Working through changes to a nanobody against a DUF3892 domain protein

Target, a DUF3892 domain-containing protein from Cellulomonas: MSIRITHIRLSDGIRDHEHITDVRWTSREDHGEGVSSSAAVVKWIDKEGGRAFVGSNGTEQRVTTVHPAFGTAHLRTCADGSWTDNLLALDEF
Starting binder, a nanobody: QVQLVESGGGLVQPGGSLRLSCAASGSLFSFLELGWYRQAPGEQRESVASMNDEGVIKYADSVKGRFTISRDNAKNTVALQMNSLKPEDTAVYYCHALRDYTFFDISYWGQGTQVTVSS

In silico complex, binder last:
């Protein structure tokens, strides 16, 4: 199963990766959808090899997990081996 | 894989009845929850009735005593019997299925069926 993240929820209105508390997503294989905590998505990617993406049709970027030495494990998009900020560009819900 | 198809909507007079049906195709799983939601124009989608995998049934307060959710396992269907319909019941009604998948719950929605209660 793979998902496309379409919306983010931010704590305290702070628009950075560590303040993304929840994501809204759709299944890329069928019409399934959901809302999940960032922690659940991090765990799914890390432990089960889950695949998450932002965007569609040639602008799609893969979501990876970041485990900083200090701070909260979080989600970021990645393109060509470099971090990108496409999660922060999503609409809030 | 999972598809939900609603039927049974239509136009009915106040005090009338309708029976909605939802057929699940491609579904071979036990769902955590099956149910019905509705959405009137300009409003948020709201839960109307649900049944979980332990047989616990819940209704919105506005429909208690008038609506009955039921399930037919042999036909892989869920139904909503709507009696004593009121104009405020006018909405698009959606079948909903919730599936557990590892660290997620996955929602599946039908396309909706229009219910209109008008004299």
């Amino acid at each position: 199963m793979s998902i496309r993240i379409t919306h983010i929820r931010l704590s305290d209105g702070i628009r950075d990766h560590e303040h993304i508390t929840d994501v809204r997503w759709t299944s890329r294989e069928d019409h399934g959808e959901g809302v999940s905590s960032s922690a659940a998505v991090v765990k799914w990617i890390d432990k089960e090899g889950g695949r998450a993406f932002v965007g569609s049709n040639g602008t799609e970027q893969r979501v990876t997990t970041v485990h900083p030495a200090f701070g909260t494990a979080h989600l970021r998009t990645c393109a060509d081996g470099s971090w990108t900020d496409n999660l922060l560009a999503l609409d809030e819900f | 894989q999972v598809q939900l198809v609603e039927s049974g909507g239509g136009l009915v007079q106040p005090g009338g009845s309708l029976r909605l049906s939802c057929a699940a195709s491609g579904s071979l799983f036990s769902f955590l929850e099956l149910g019905w939601y509705r959405q009137a124009p300009g409003e948020q989608r709201e839960s109307v009735a649900s049944m979980n995998d332990e047989g616990v049934i819940k209704y919105a307060d506005s429909v208690k005593g008038r609506f009955t959710i039921s399930r037919d396992n042999a036909k892989n269907t869920v139904a909503l019997q709507m009696n004593s319909l009121k104009p405020e019941d006018t909405a698009v009604y959606y079948c909903h299925a919730l599936r557990d998948y590892t660290f997620f719950d996955i929602s599946y929605w039908g396309q909706g069926t229009q219910v209109t209660v008008s004299s």

Residues are numbered sequentially along each chain, not by an antibody scheme. The target's site has three parts. M1, W25, V41 and W44 form a greasy patch. K43, K47 and E48 make a charged helix edge beside it. D30, H31, G32 and E33 run along a loop and into a strand. The starting binder meets them mostly with its third binding loop, CDR3: F104 covers the greasy patch, F103 lies on the helix edge, S107 pairs with E33 backbone to backbone, and Y108 hydrogen-bonds to D30. Every structure and every effect on binding here is a model's estimate, plausible perhaps, but not a laboratory measurement.

Q: Step 1 makes two changes to neighbours in CDR3, F103Y and F104L. What happens to binding?

A: Together they are predicted to improve binding, so both join the baseline. Y103 keeps F103's contacts with the target's K43, W44 and E48 and adds K47. L104 still touches W25, V41 and W44 but gives up M1, I3 and S36. Leucine is smaller yet still greasy, which probably suits this patch, though the contacts do not say which change matters more.

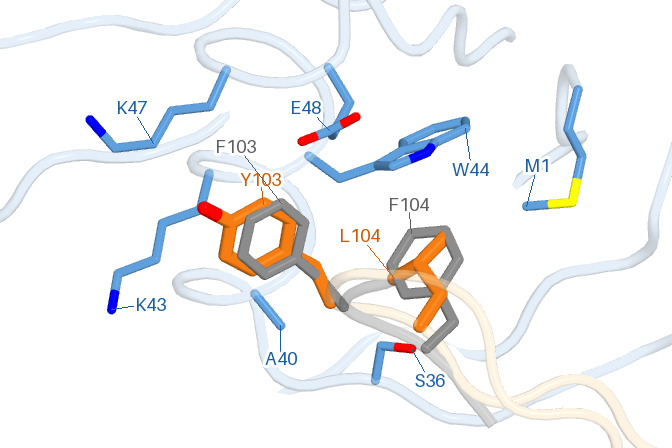
Close-up of F103Y and F104L, with old side chains gray, new ones orange, and the target's M1, S36, A40, K43, W44, K47 and E48 blue. Here and below, any dashes link polar atoms that lie close in one sampled model; a bond that most other predictions lack is treated as absent in the text.

Q: Step 2 changes three CDR3 residues: Y101L, I106V and S107N. Is the trio favorable?

A: It is computed to be favorable, and the baseline takes on all three. L101 still rests on M1, and V106 still touches M1, W25 and G32. N107 keeps the backbone pairing with E33, while its side chain adds a hydrogen bond to E33's backbone. That extra bond may help, but the three changes are not separated.

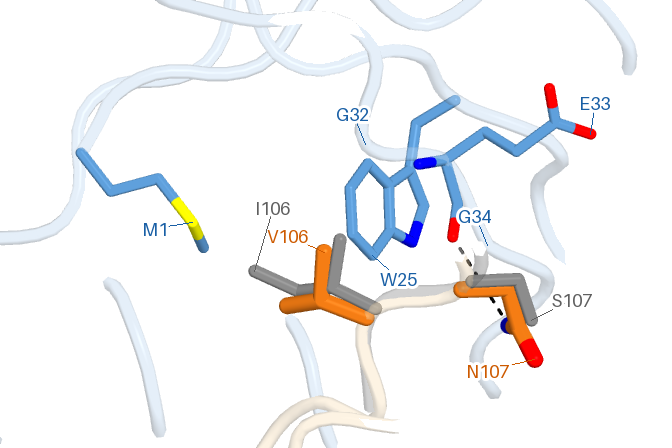
Close-up of I106V and S107N beside the target's M1, W25, G32, E33 and G34.

Q: Step 3 tries L104T and D105E, side by side in CDR3. How does the pair fare?

A: Computed binding goes down sharply, and the baseline stays put. L104 had been lying against W25 and W44, with D105 only grazing W25, E33 and G34. In the variant the binder is placed differently, and neither new residue holds a steady contact. Threonine is smaller and more polar than leucine, so it is probably a poorer match for the two tryptophans.

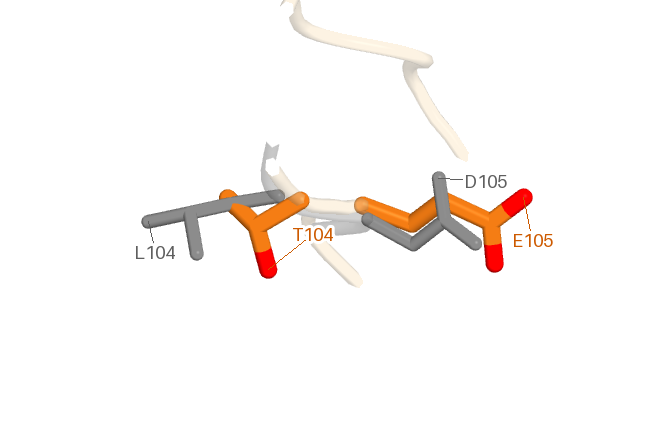
Close-up of L104T and D105E, with the old binder laid onto the new pose and no target residue close enough to draw.

Q: Step 4 combines L101Y, Y103K and V106W, all in CDR3. Does the baseline gain or lose?

A: It loses heavily: the trio is predicted to impair binding by a wide margin and is dropped. The baseline's residues touch M1 (L101), the helix edge from K43 to E48 (Y103), and M1, W25 and G32 (V106). The model finds no arrangement it trusts for the variant, so new contacts cannot be read. One likely problem is K103, a positive charge arriving near K43 and K47.

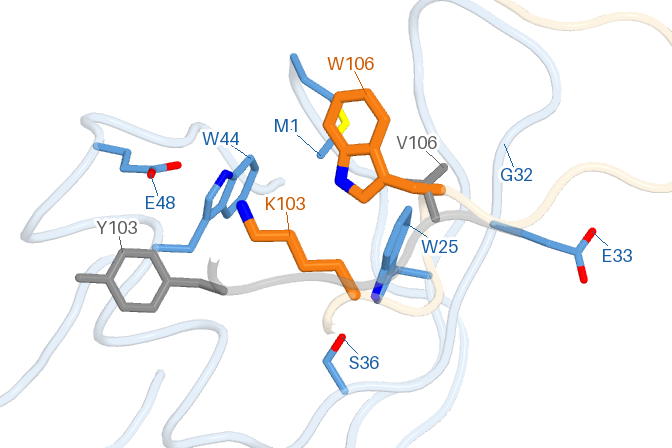
Close-up of Y103K and V106W, with the variant laid onto the earlier design's pose near the target's M1, W25, G32, E33, S36, W44 and E48.

Q: Step 5 puts tyrosine at two CDR3 positions, L104Y and N107Y. What is the effect?

A: The two are computed to be strongly unfavorable, and the baseline is unchanged. L104 had its contacts with W25 and W44, and N107 its two hydrogen bonds to E33, but the variant's pose is too uncertain to show what replaces them. Tyrosine's polar hydroxyl may sit badly in the greasy patch. Its ring alone is a weaker suspect, since the starting design carried phenylalanine there.

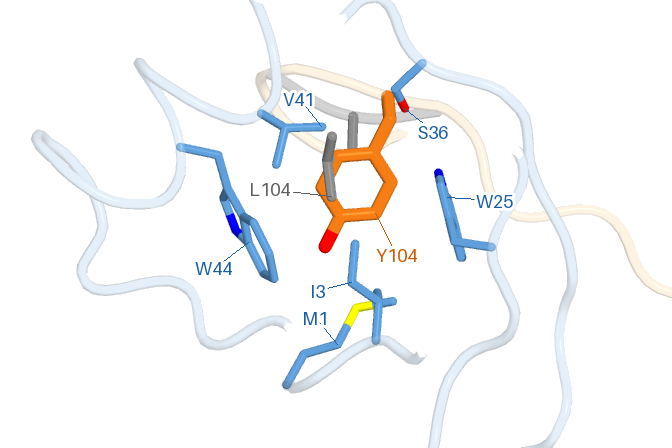
Close-up of L104Y with the target's M1, I3, W25, S36, V41 and W44.

Q: Step 6 pairs L101E with N107S, again in CDR3. Better, worse or neither?

A: Neither: predicted binding is about level, and the changes are not kept. E101 still touches M1. S107 keeps the backbone pairing with E33 but loses the side-chain bond that N107 made. Elsewhere, T102 now rests on E48 and L104 reaches V41, which may offset that loss.

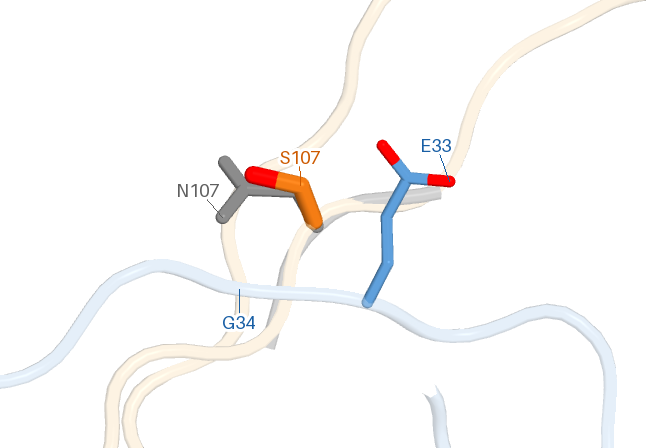
Close-up of N107S beside the target's E33 and G34.

Q: Step 7 changes Y103R, L104M and Y108N in CDR3. Where does that leave binding?

A: Much lower, by the model's estimate, so the baseline stands. It gives up Y103 on the helix edge, L104 on the tryptophans, and Y108, which touches D30, H31 and G32 and hydrogen-bonds to D30. No reliable pose emerges to show substitutes. Asparagine lacks tyrosine's broad ring, a plausible part of the loss, but three changes at once hide the main cause.

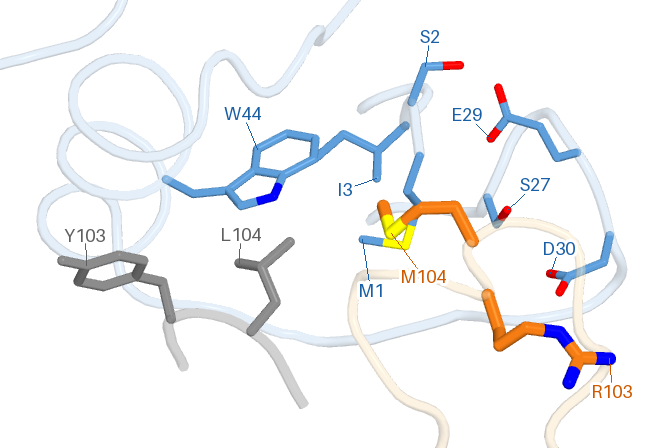
Close-up of Y103R and L104M, with the variant laid onto the earlier design's pose near the target's M1, S2, I3, S27, E29, D30 and W44.

Q: Step 8 makes two close swaps in CDR3, L101I and Y103F. Do they shift the prediction?

A: Hardly: computed binding stays about the same, and the baseline is retained. I101 touches M1 as leucine did, and F103 keeps all of Y103's contacts, K43, W44, K47 and E48. T102 also gains contact with E48. The swaps preserve greasy character at 101 and an aromatic ring at 103, which probably explains the small effect.

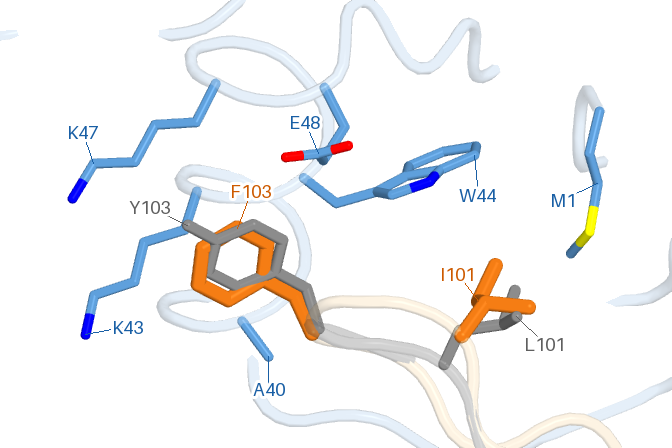
Close-up of L101I and Y103F with the target's M1, A40, K43, W44, K47 and E48.

Q: Step 9 brings in Y103I and N107R, both in CDR3. Is this an improvement?

A: No, the pair is predicted to impair binding, and it is set aside. I103 loses K47 but gains A40 and a hydrogen bond from its own backbone to E48. R107 keeps only the backbone pairing with E33, without asparagine's side-chain bond or packing. L101 also leaves M1, while L104 gains A40 and V41 and W109 gains a hydrogen bond to E33. The weaker hold on E33 at 107 may outweigh the gains.

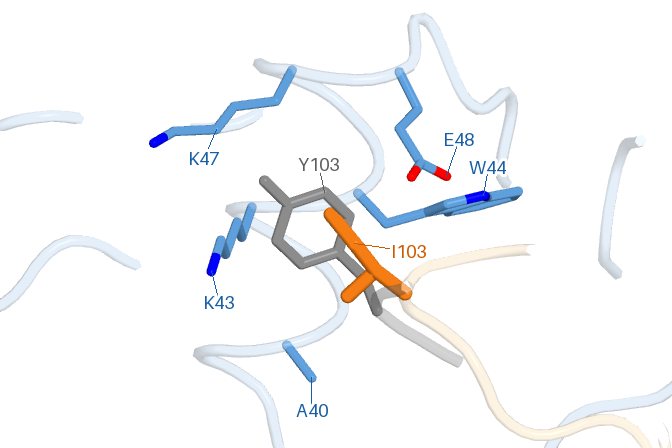
Close-up of Y103I with the target's A40, K43, W44, K47 and E48.

Q: Step 10 introduces two charges in CDR3, Y103D and N107K. How do they score against the baseline?

A: Far below it in predicted binding, so neither is carried forward. D103 forms a salt bridge with K43 and a backbone hydrogen bond to E48, but loses W44 and K47. K107 keeps the backbone pairing and packing at E33 without the side-chain bond. L101 lets go of M1, while L104 picks up M1, I3 and A40. D103's negative charge also lies close to negative E48, a likely cost.

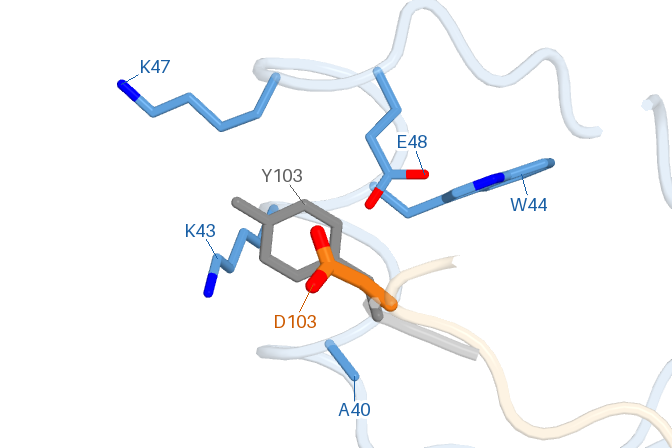
Close-up of Y103D with the target's A40, K43, W44, K47 and E48.

Q: Step 11 changes L101F, L104A and N107D in CDR3. What does the model make of them?

A: It computes a large loss of binding, and the baseline remains. The contacts at stake are L101 on M1, L104 on W25 and W44, and N107 at E33. With no dependable pose, their replacements cannot be described. D107 would bring a negative charge to negative E33, which may be one part of the trouble.

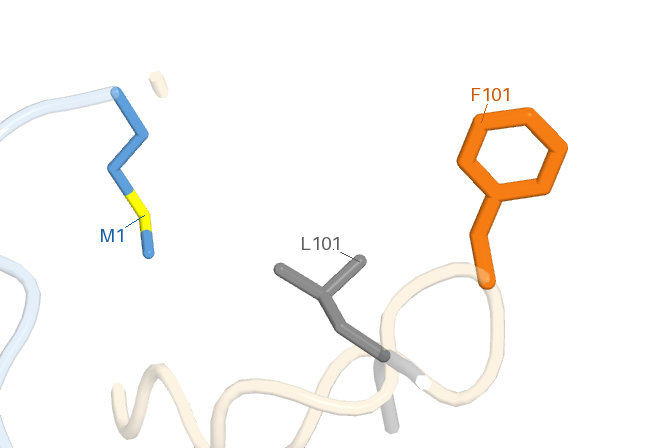
Close-up of L101F, with the variant laid onto the earlier design's pose near the target's M1.

Q: Step 12 changes D53T in the second binding loop, CDR2, and D100S near the start of CDR3. Does either loop's change register?

A: As a pair, they are predicted to improve binding, and both enter the baseline. Neither the old aspartates nor the new residues hold a steady contact with the target. The contacts therefore do not explain the gain, nor show how it divides between the two.

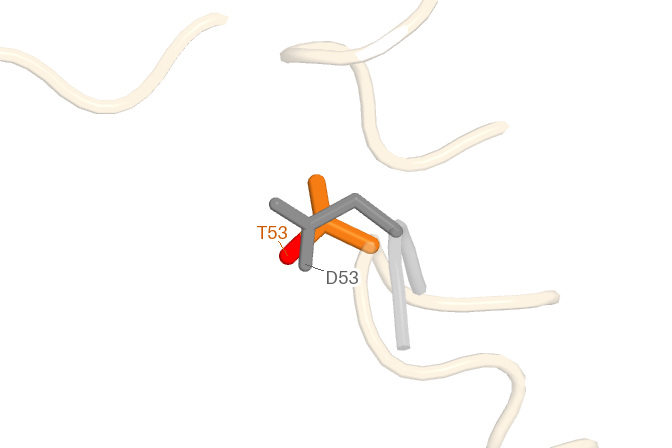
Close-up of D53T, with no target residue close enough to draw.

Q: Step 13 tries T102Y, L104D and N107Y in CDR3. Does binding hold up?

A: It does not: the trio is computed to be very unfavorable and is discarded. The binder shifts to another pose, where Y102 lies on the target's R24 and F93, while D104 and Y107 have no steady contact. The baseline's contacts with W25, W44 and E33 at those positions are gone. A charged aspartate is probably a poor replacement for leucine in the greasy patch.

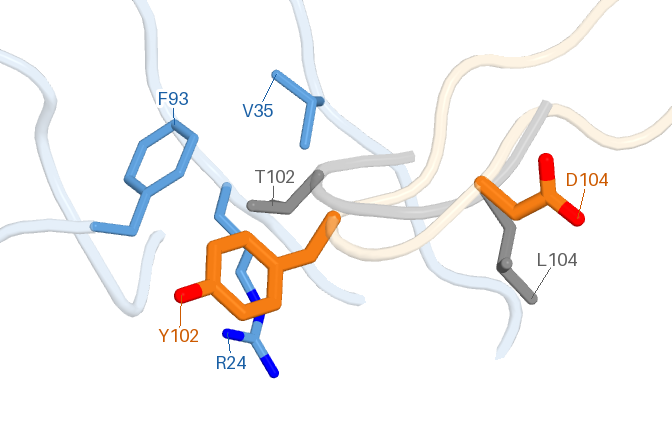
Close-up of T102Y and L104D, with the old binder laid onto the new pose near the target's R24, V35 and F93.

Q: Step 14 changes F29S and L32S in the first binding loop, CDR1, and G55T in CDR2. What follows?

A: Very little: predicted binding is about unchanged, and the baseline keeps its own residues. None of the three positions touches the target steadily before or after, which fits the flat result.

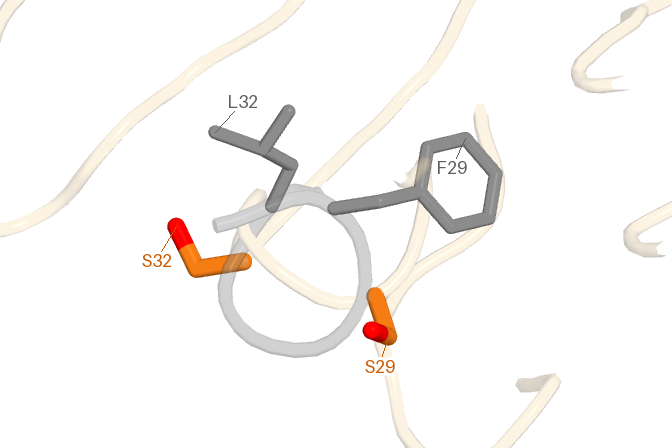
Close-up of F29S and L32S, with no target residue close enough to draw.

Q: Step 15 pairs V106L with N107Y in CDR3. Which way does binding move?

A: Computed binding goes down, though not drastically, and the baseline stays. L106 keeps M1 and W25 but loses G32. Y107 retains the backbone pairing and packing at E33 without the side-chain bond, and W109 loses its contact with E33. The larger side chains may fit less well here, but the two changes cannot be told apart.

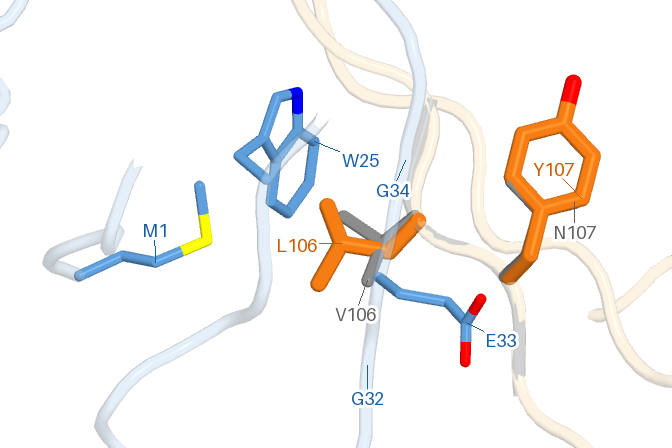
Close-up of V106L and N107Y with the target's M1, W25, G32, E33 and G34.

Q: Step 16 combines G55T in CDR2 with R99L at the start of CDR3. Any difference?

A: About none in predicted binding, so the baseline is left as it is. Neither position has a steady target contact in either version. Q1, at the binder's front end, gains a side-chain hydrogen bond to the backbone of E29, but that brings no clear benefit.

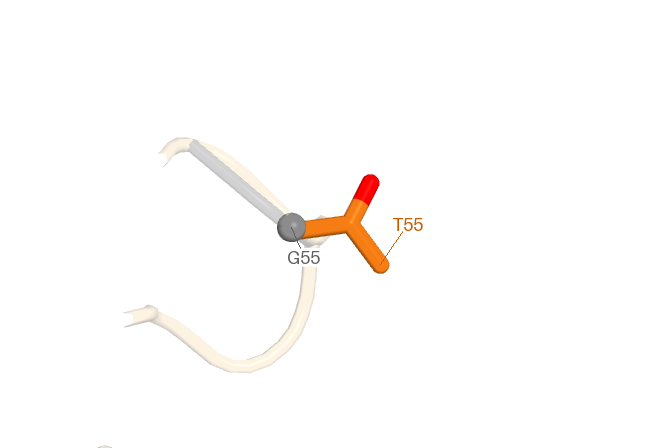
Close-up of G55T, with no target residue close enough to draw.

Q: Step 17 changes L101E, T102A and Y108T in CDR3. How does the trio do?

A: Badly: it is predicted to impair binding greatly, and the baseline holds. L101 had touched M1, T102 had only grazed E48, and Y108 had covered D30, H31 and G32. The model offers no trustworthy pose for the variant. Threonine has no aromatic ring to replace tyrosine's, a likely contributor.

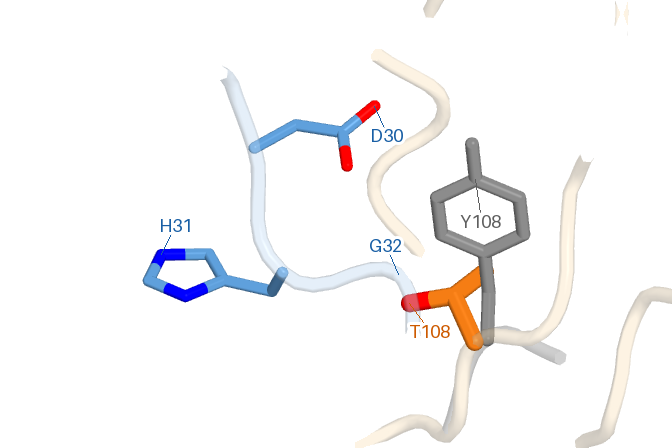
Close-up of Y108T, with the variant laid onto the earlier design's pose near the target's D30, H31 and G32.

Q: Step 18 makes three CDR3 residues greasier or bulkier: T102I, V106F and Y108F. Is that favorable?

A: It is computed to be highly unfavorable, and the baseline is kept. I102 still only grazes E48. F106 holds M1 and W25 but trades G32 for S27. F108 stays on D30 and G32 but loses H31 and the hydrogen bond to D30. Phenylalanine lacks the hydroxyl that tyrosine can use for such a bond, which probably hurts.

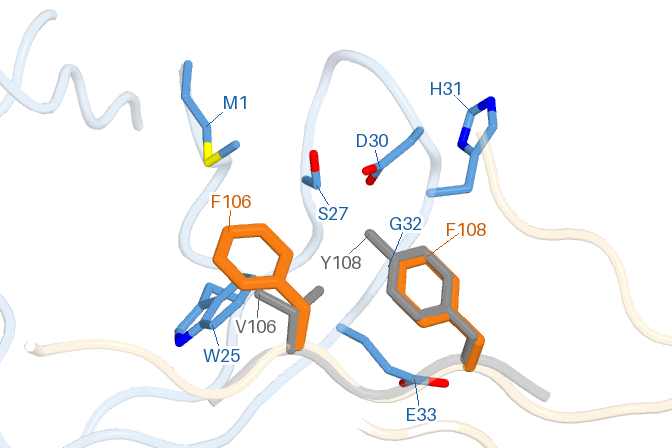
Close-up of V106F and Y108F with the target's M1, W25, S27, D30, H31, G32 and E33.

Q: Step 19 tries D105N and Y108P in CDR3. What is the verdict?

A: A large predicted loss of binding, with the baseline unchanged. D105 barely met W25, E33 and G34, whereas Y108 had its hydrogen bond to D30 and contacts with H31 and G32. No confident arrangement shows what the new residues do. Proline offers neither a hydroxyl nor an aromatic ring, so losing tyrosine is a reasonable suspect.

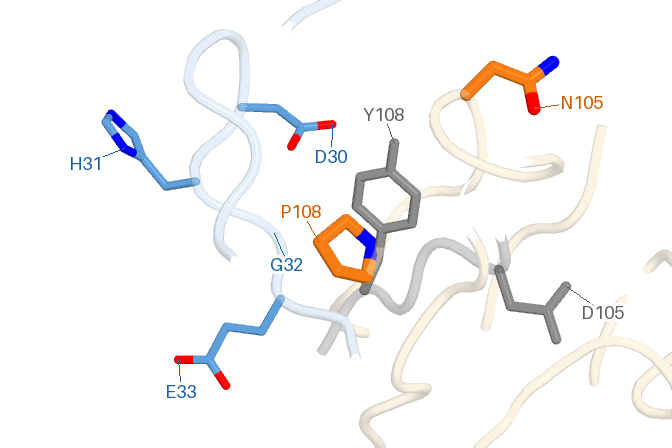
Close-up of D105N and Y108P with the target's D30, H31, G32 and E33.

The best design overall is the baseline set at step 12, with D53T, D100S, Y101L, F103Y, F104L, I106V and S107N. Its binding is predicted to be far better than the starting binder's.

Final binder: QVQLVESGGGLVQPGGSLRLSCAASGSLFSFLELGWYRQAPGEQRESVASMNTEGVIKYADSVKGRFTISRDNAKNTVALQMNSLKPEDTAVYYCHALRSLTYLDVNYWGQGTQVTVSS

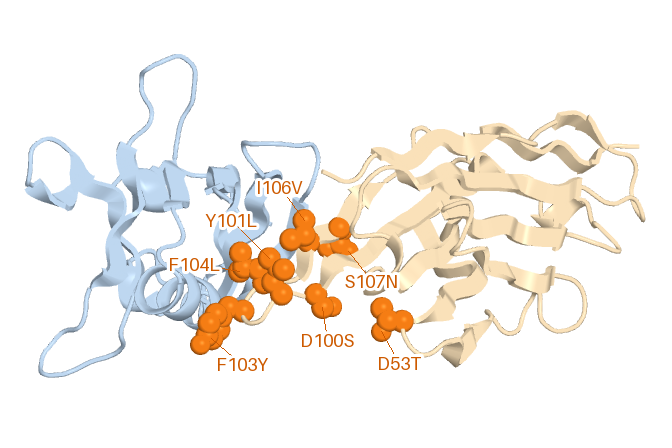
The whole final complex, with the target pale blue, the binder pale orange, and side chains that differ from the start shown as orange spheres.

What does this target want from a binder? The predictions favor a greasy, uncharged residue at 104, against W25 and W44. Leucine is the best found; threonine, tyrosine, methionine, alanine and aspartate all appear in sharply weaker combinations. At 103, on the helix edge, they favor an aromatic ring, with tyrosine and phenylalanine about equal. Lysine, arginine and aspartate there all come with large losses, so added charge is best avoided.

At 106, compact valine is the safest choice beside M1, W25 and G32; leucine, phenylalanine and tryptophan all appear in weaker sets. At 107, a small polar residue suits E33. Asparagine adds a side-chain bond, though serine holds level in one pairing, while charged residues and tyrosine appear only in losing sets. Y108 is worth keeping for D30, H31 and G32, since every set that replaces it falls far. Position 101 is more forgiving: leucine, isoleucine and even glutamate can sit on M1.

Away from the contacts, D53T with D100S is favored for reasons the contacts do not reveal, while the changes tried at 29, 32, 55 and 99 matter little. Every step combines changes, so these lessons describe patterns across sets, not the proven effect of any single residue.